The binder covers a mixed surface on a cupin domain-containing protein from Caldilineae: strands bearing charged and hydrophobic side chains, nearby loops, and a helical stretch near the C-terminus. The binder is a nanobody, which meets this surface with its framework and its three binding loops, CDR1 to CDR3.

Target sequence: MKVFPLSERVDRTGEVALGPDESGTLTTYLIYGKLAPGETGRRLRPGEGREEILFVIEGTVRLEGAGRSDITCHSGWAVALPEGSDLWLSNLTSRPAQYVIAGGFTEPARFLQELQREARREQLQRES

Starting nanobody: QVQLQESGGGLVQAGGSLRLSCAASGTTFNILAMGWYRQAPGKEREFVAAIIWNGEIVYADSVKGRFTISRDNAKNTVYLQMNSLKPEDTAVYYCAVARLDGSSDRIKTYWGQGTQVTVSS

The two are predicted to dock like this:
Amino acid sequence: MKVFPLSERVDRTGEVALGPDESGTLTTYLIYGKLAPGETGRRLRPGEGREEILFVIEGTVRLEGAGRSDITCHSGWAVALPEGSDLWLSNLTSRPAQYVIAGGFTEPARFLQELQREARREQLQRES
Amino acid sequence: QVQLQESGGGLVQAGGSLRLSCAASGTTFNILAMGWYRQAPGKEREFVAAIIWNGEIVYADSVKGRFTISRDNAKNTVYLQMNSLKPEDTAVYYCAVARLDGSSDRIKTYWGQGTQVTVSS
């Protein structure tokens, strides 16, 4: 049994992921995140073949998405982010926020479809 | 940061074989997939083969039975054995690594520089 000190591994992006290649789990991953006071614009987009649940450990975060009302999520609250979710996370308070995201792969084949779209996107940019 | 170094391309006659290699270095945690794509002149980059974190392998229909992908986890290296090569396999072959990133674009794809494969008739 392995222990992963994710809170000690957070980099300058404010998040750290424990992926299945490291954890040995088949379908699940975990993200630990910190959001500084006043920090905005952190994207939450699971993409195809994935779904997530955000749970706020400490503090308060705000979720914003195109074409929908903003949601405030307090400590101890959770928000489901099904496949196709595309939102932005902000901490508009003066105190730090911490959260975890529990995520899962719904089908490996759908994950590969996302990879194929990424290759096509890179080609269209034509910059390197 | 993941850095990718490809090798093994070249010129070969139809029916021949080549073996491509790609070594990943830098940040190699949270790798979800290693694989190969190709792009022929005037065409979109297309998927060839990938091996994912649980060992499952997927091939494009056009290469099934002729190409074999494998991975050496200790070296973070992926290989593509290409047999029974056809002129339509002529392309630049790109190594790709998909990594789970906890920031803006959950999955980030890292690309090699590409290696030319030319199959003469």

All structures and outcomes here come from computational prediction, not measurement. Residues are numbered sequentially along each chain, without an antibody numbering scheme. Each round makes replacements in the baseline, the best nanobody so far. Target residues are marked as such; all others are the binder's.

## Round 1

What follows from F29H, A98V and G102H? F29 in CDR1 grazes target D21 and E22, while in CDR3 A98 rests on target L115 and G102 skirts target E15.

Predicted binding is about the same, and the baseline stays. V98 reaches target F111 as I107 leaves it, and H102 hydrogen-bonds to target D11. Added contacts need not make a better design.

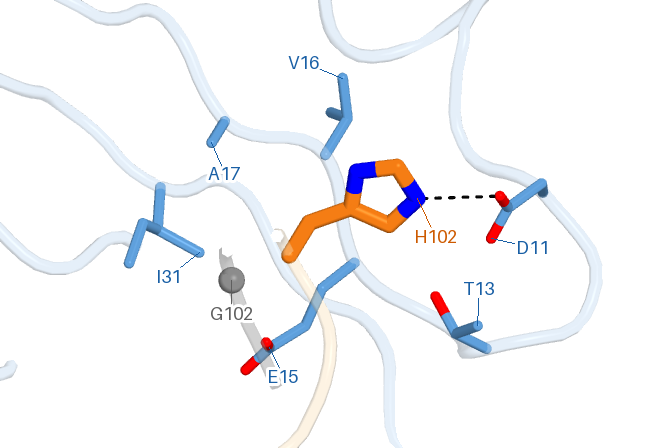
G102H beside target D11, T13 and E15, with the old residue gray, the new one orange and target residues blue. These views use one predicted model apiece and draw its polar contacts as dashes; the description keeps to bonds found in a majority of the models.

## Round 2

R106 in CDR3 forms salt bridges with target E15 and E52, whereas F29 and S103 only brush the target. How do F29L, S103T and R106G fare?

The modelled interaction holds level, and none is kept. The bridges vanish, but L29 meets target E22 and S104 gains hydrogen bonds to target E15 and R43. A more flexible loop may be compensating for the missing arginine.

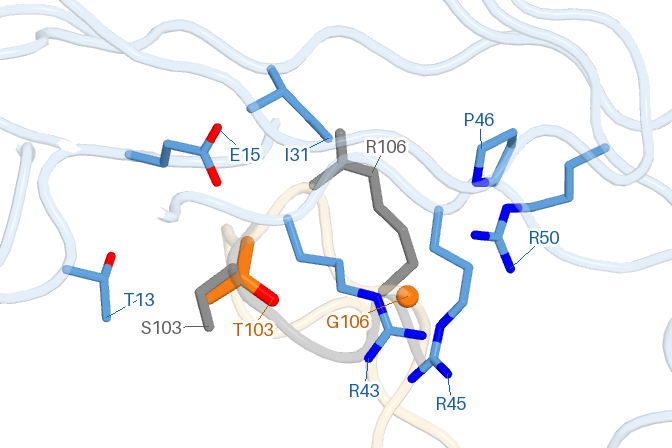
R106G and S103T with target E15, I31, R45 and R50.

## Round 3

What if A50Q enlarges a CDR2 residue close to target L112, while I107E charges a CDR3 residue lying against target R50 and F111?

There is no clear predicted change, so the baseline stands. Q50 settles against target L112, while E107 gives up the isoleucine's packing and sits near the like charge of target E114. The effects may cancel.

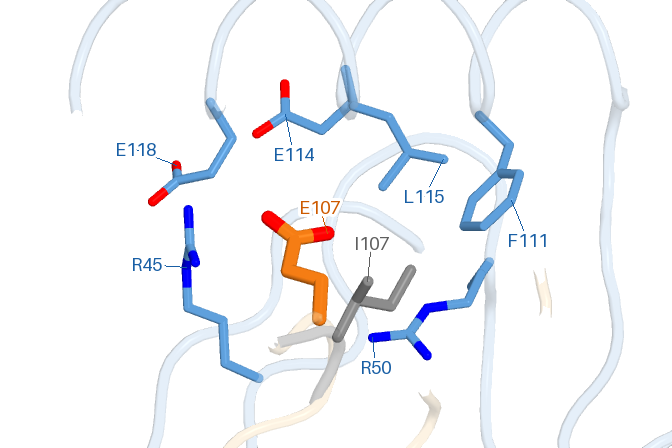
I107E among target R50, F111 and E114.

## Round 4

I52 in CDR2 nestles against target P108, F111 and L112, and S103 lightly meets target T13 and E15. What do I52R and S103D do?

They bring a large predicted loss and are dropped. The complex cannot be modelled reliably, so new contacts are unknown. Arginine on a hydrophobic patch and aspartate near a glutamate are both plausible causes.

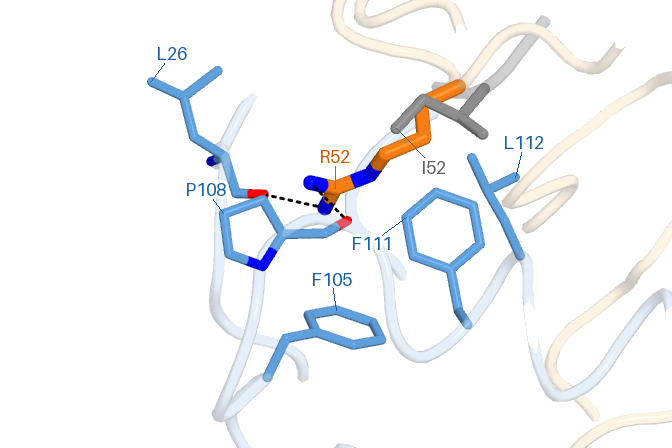
I52R with target P108, F111 and L112.

## Round 5

L32 in CDR1 lies against target P20, F105 and F111. How does L32Y fare with G102V, near target E15, and R106I, at the salt-bridging position?

This is a poorer predicted binder, and it is set aside. Its placement is too uncertain to read contacts from. Tyrosine may crowd the phenylalanines, and isoleucine cannot pair with the glutamates.

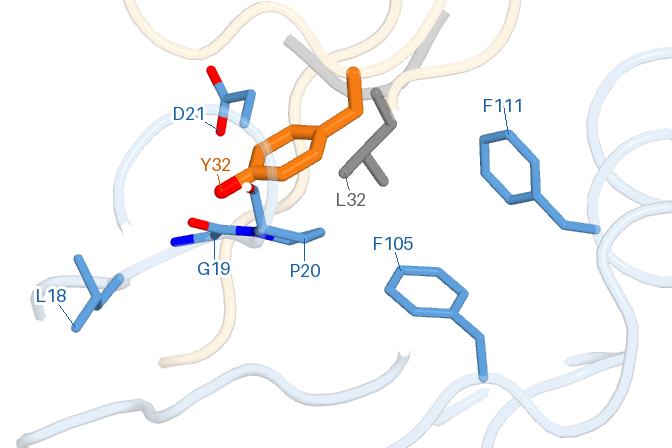
L32Y, with the variant laid onto the earlier design's pose, near target P20, F105 and F111.

## Round 6

V58 in CDR2 touches target L112, and D101 in CDR3 has no lasting partner. What comes of V58P and D101S?

The modelled interaction gets stronger, and both replacements enter the baseline. P58 still meets target L112, S101 grazes target I31, and the framework gains contact with target R126, although R106 loses its bridge to target E15. The local contacts explain little; either replacement might alter how the loops sit.

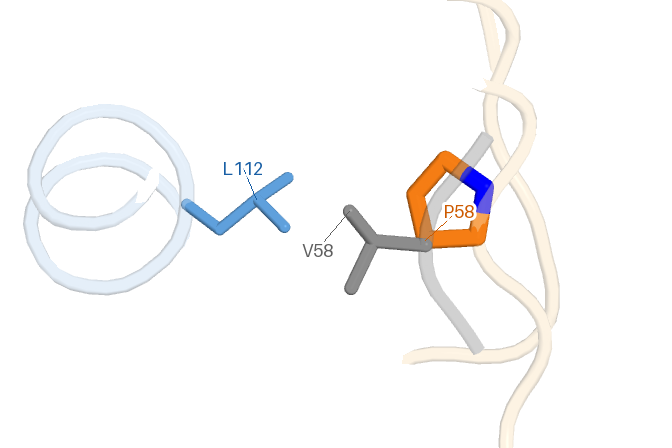
V58P next to target L112.

## Round 7

What happens with L32W and G102Y, given that L32 adjoins target P20, F105 and F111, and G102 skims target E15, A17 and I31?

The result is a far poorer predicted binder, which is discarded. No dependable arrangement emerges. Together with round 5, this suggests limited room at position 32, though Y102 may contribute.

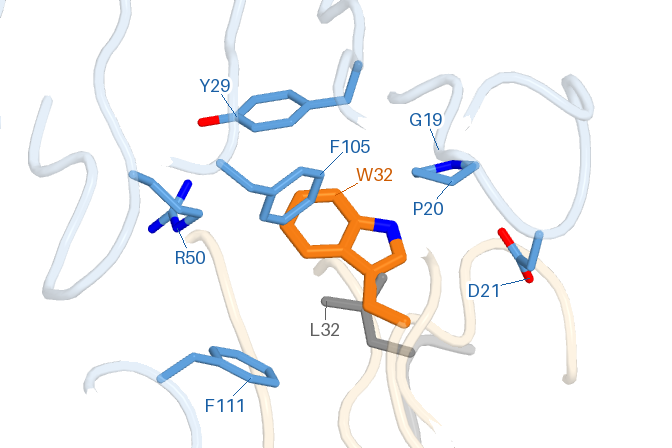
L32W with target P20, Y29, F105 and F111.

## Round 8

The backbone of binder I31 hydrogen-bonds to target D21, next to L32 on its hydrophobic patch. How does CDR1 take I31H and L32S?

The modelled interaction weakens, so neither is retained. H31 meets target P20 and G24, but S32 leaves the phenylalanines and N30 loses its hydrogen bonds to the backbone of target A17 and G19. Serine is probably too small and polar for this patch.

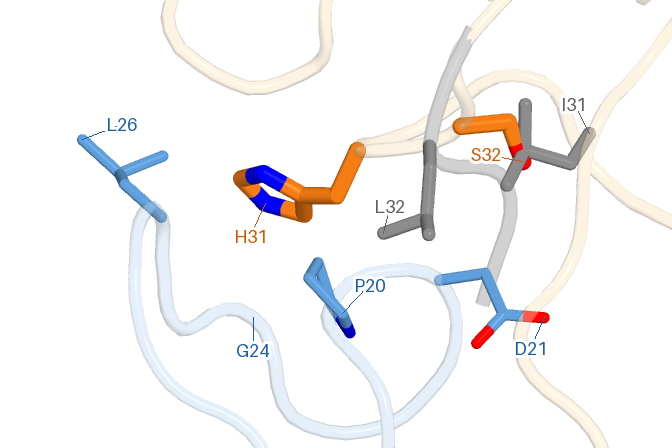
I31H and L32S, with the old binder laid onto the new pose, near target P20, D21 and G24.

## Round 9

F29 grazes target R9, D21 and E22, while R106 bridges to target E52 and leans on target I31 and P46. Where do F29D and R106L lead?

They lead to a predicted loss, and the baseline stays. D29 lies near the like charge of target E22. L106 contacts target R45, P46 and R50 but forms no salt bridge. Either change in charge could be responsible.

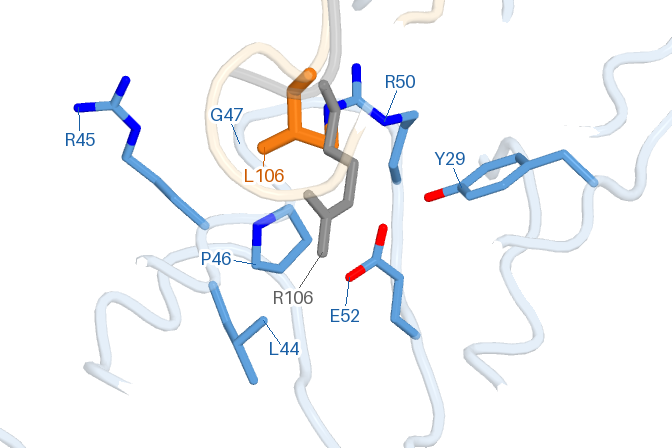
R106L with target R45, P46, R50 and E52.

## Round 10

What do I31Y and I107Y bring, where binder I31 bonds to target D21 and I107 rests against target R50, F111 and E114?

The pair makes a poorer predicted binder and is not kept. Y107 retains the same partners, but Y31 loses its backbone bond and N30 again loses its bonds to target A17 and G19. A ring at position 31 may displace CDR1.

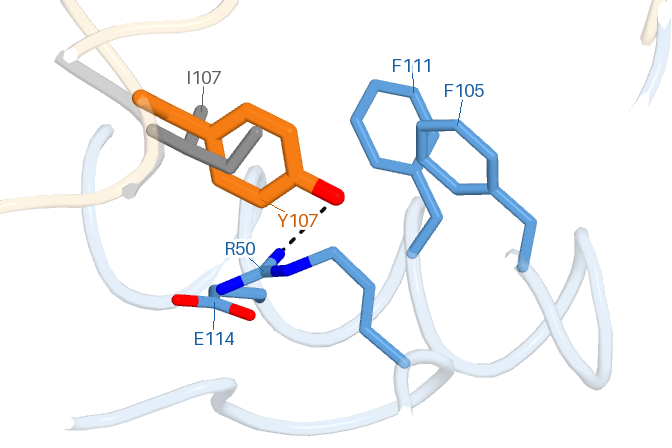
I107Y beside target R50, F111 and E114.

## Round 11

In CDR3, L100 lies on target A17 and Y29, R106 pairs with target E52, and T109 brushes target L115 and E118. What is the effect of L100W, R106Y and T109Y?

The modelled interaction gets weaker, leaving the baseline in place. W100 and Y109 both touch more of the target, but Y106 only skims target R50, and S103 loses its backbone bond to target E15. The extra packing apparently cannot repay the lost polar contacts.

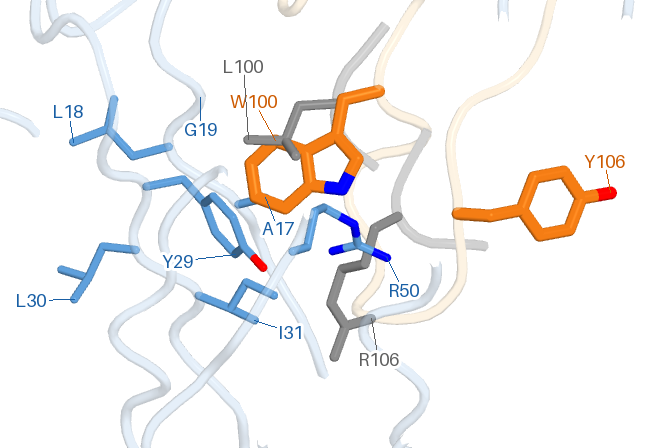
L100W and R106Y with target A17, Y29, I31 and R50.

## Round 12

D105 pairs with target R45 and R106 with target E52, while F29 is at the rim. How do F29S, D105N and R106E turn out?

A predicted loss rules them out. E106 takes over the bridge to target R45 and N105 hydrogen-bonds to target E52, while I52 slips off target F111. A neutral hydrogen bond may be a weak substitute for arginine's charge pairing.

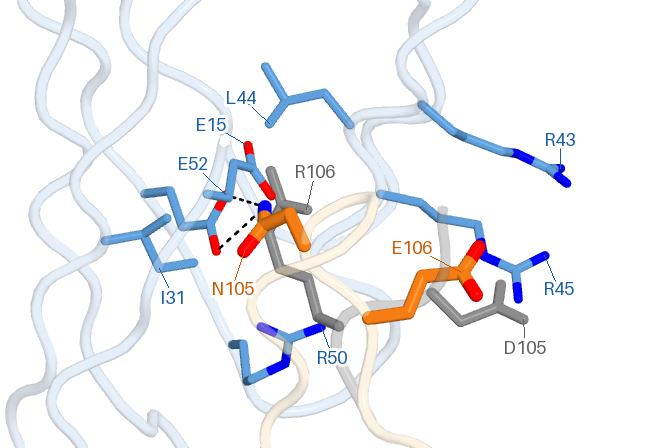
D105N and R106E, with the old binder laid onto the new pose, near target R45, R50 and E52.

## Round 13

What results from P58W, where proline touches target L112, together with R106I, where arginine meets target I31, P46 and E52?

The modelled interaction becomes much weaker, and both are dropped. W58 reaches target A109 as well as L112, while I106 touches only target R50. The missing salt bridge is a likely cost, though exchanging proline for a bulky ring could also disturb CDR2.

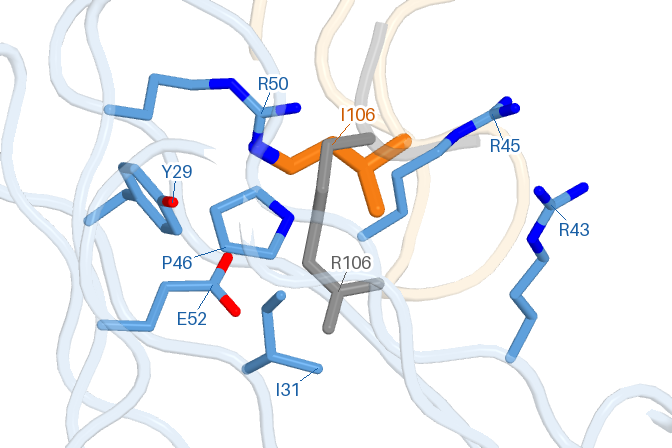
R106I with target I31, P46, R50 and E52.

## Round 14

I52 sits against target F111 and L112, A98 grazes target F111 and L115, and G102 lies near target E15. How do I52Y, A98V and G102N compare?

They give a poorer predicted binder and are not carried forward. Y52 and N102 add hydrogen bonds, yet A33 leaves target F111, and Q39 and K43 leave target Q123. Because round 1 tolerated V98 and a larger residue at 102, suspicion falls on the tyrosine's bulk.

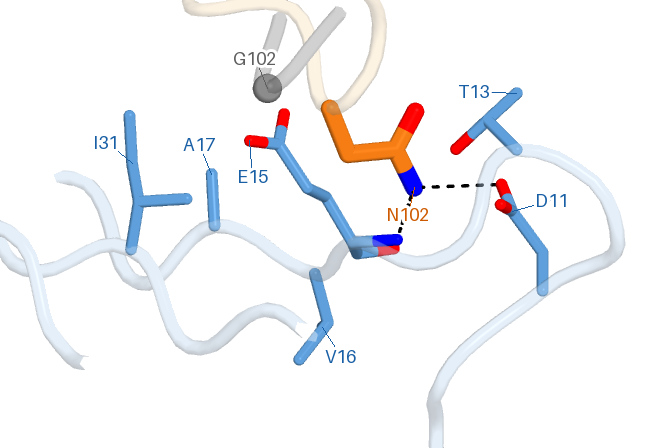
G102N beside target D11, T13, E15 and V16.

## Round 15

L32 contacts target P20, F105 and F111, S103 meets target T13 and E15, and S104 just reaches target R43. What of L32V, S103G and S104N?

This is a better predicted binder and becomes the baseline. V32 keeps both phenylalanines, G103 keeps the backbone bond to target E15, and R106 regains its bridge to that glutamate. N104 hydrogen-bonds to the backbone of target G41 and R43. Its longer amide side chain may anchor CDR3, though the three effects cannot be separated.

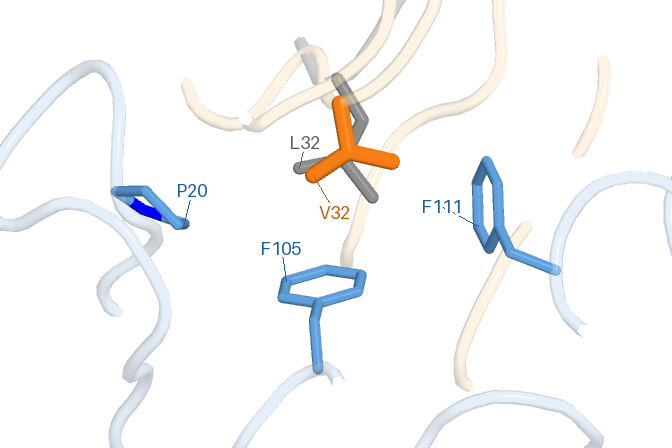
L32V with target P20, F105 and F111.

## Round 16

T28 and F29 make only glancing contact around target D21, and K108 in CDR3 has no consistent partner. What do T28I, F29S and K108P yield?

They yield a predicted gain, and all three join the baseline. None makes a firm contact itself, but N30, F47 and L100 now rest against target G19, L112 and I31, respectively. The benefit seems indirect, perhaps through proline stiffening CDR3.

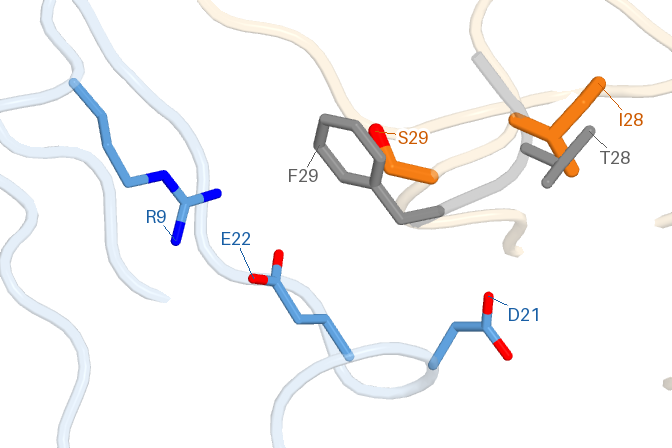
F29S and T28I near target R9, D21 and E22.

## Round 17

N54 in CDR2 touches target L26, and L100 covers target A17, Y29 and I31. How does the design respond to N54R and L100A?

The predicted loss is large, so the baseline holds. R54 extends to target T27, but A100 hardly reaches the surface, and R106 loses its bridge to target E52. Alanine probably leaves a hydrophobic gap, although R54 may share the blame.

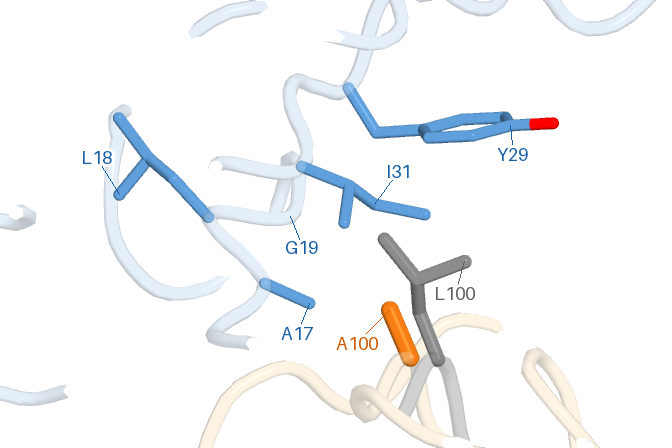
L100A with target A17, Y29 and I31.

## Round 18

N104 bonds to the backbone of target G41 and R43, R106 bridges target E15 and E52, and T109 skirts target L115 and E118. What follows from N104L, R106H and T109A?

The modelled interaction is far weaker, and the replacements are rejected. L104 cannot make the amide's hydrogen bonds, H106 hydrogen-bonds to target E15 without any salt bridge, and A109 has no stable contact. Dismantling this polar network is the likely cause.

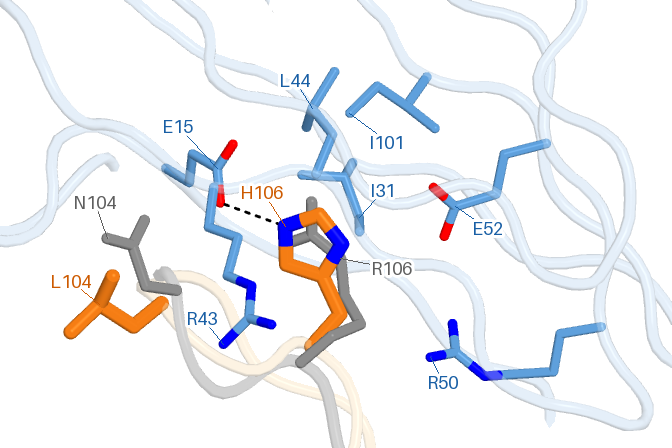
R106H and N104L among target E15, R43, R50 and E52.

## The resulting design

The best design is the baseline from round 16, a far better predicted binder than the start, with a confidently modelled interface. It carries T28I, F29S, L32V, V58P, D101S, S103G, S104N and K108P.

Final sequence: QVQLQESGGGLVQAGGSLRLSCAASGTISNIVAMGWYRQAPGKEREFVAAIIWNGEIPYADSVKGRFTISRDNAKNTVYLQMNSLKPEDTAVYYCAVARLSGGNDRIPTYWGQGTQVTVSS

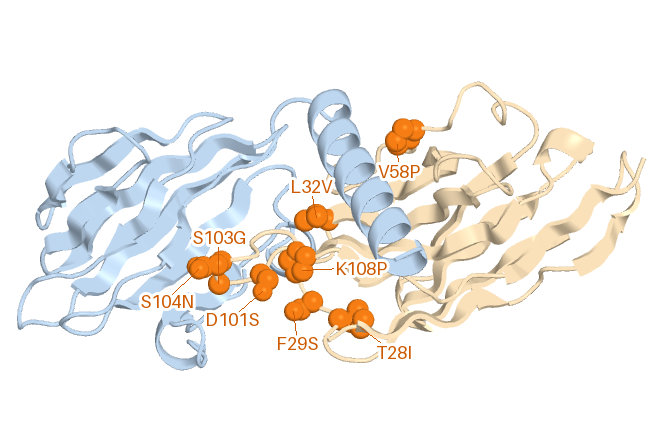
The whole final complex, with the target pale blue, the binder pale orange and side chains that differ from the start as orange spheres.

## What this target wants

Replacements always came in groups, so preferences at single positions are inferences. The predictions favor medium-sized aliphatic side chains on the hydrophobic patches: valine or leucine at 32 against target F105 and F111, isoleucine at 52 by target P108, and leucine at 100 over target A17, Y29 and I31. W53 and P58 extend this packing, while framework residues including Y37, E44 and W111 hold the C-terminal helical stretch.

They also favor specific polar contacts: asparagines at 30 and 104 to bond with the target's backbone, and arginine at 106 to pair with target E15 and E52. Of the designs lacking that arginine, only the one with glycine held level. Positions with little direct contact, such as 28, 29, 101 and 108, leave room to tune the loops.

The predictions argue against aromatic residues at 31 and 32, serine at 32, arginine or tyrosine at 52, alanine or tryptophan at 100, and trading the polar side chains at 104 and 106 for hydrophobic bulk.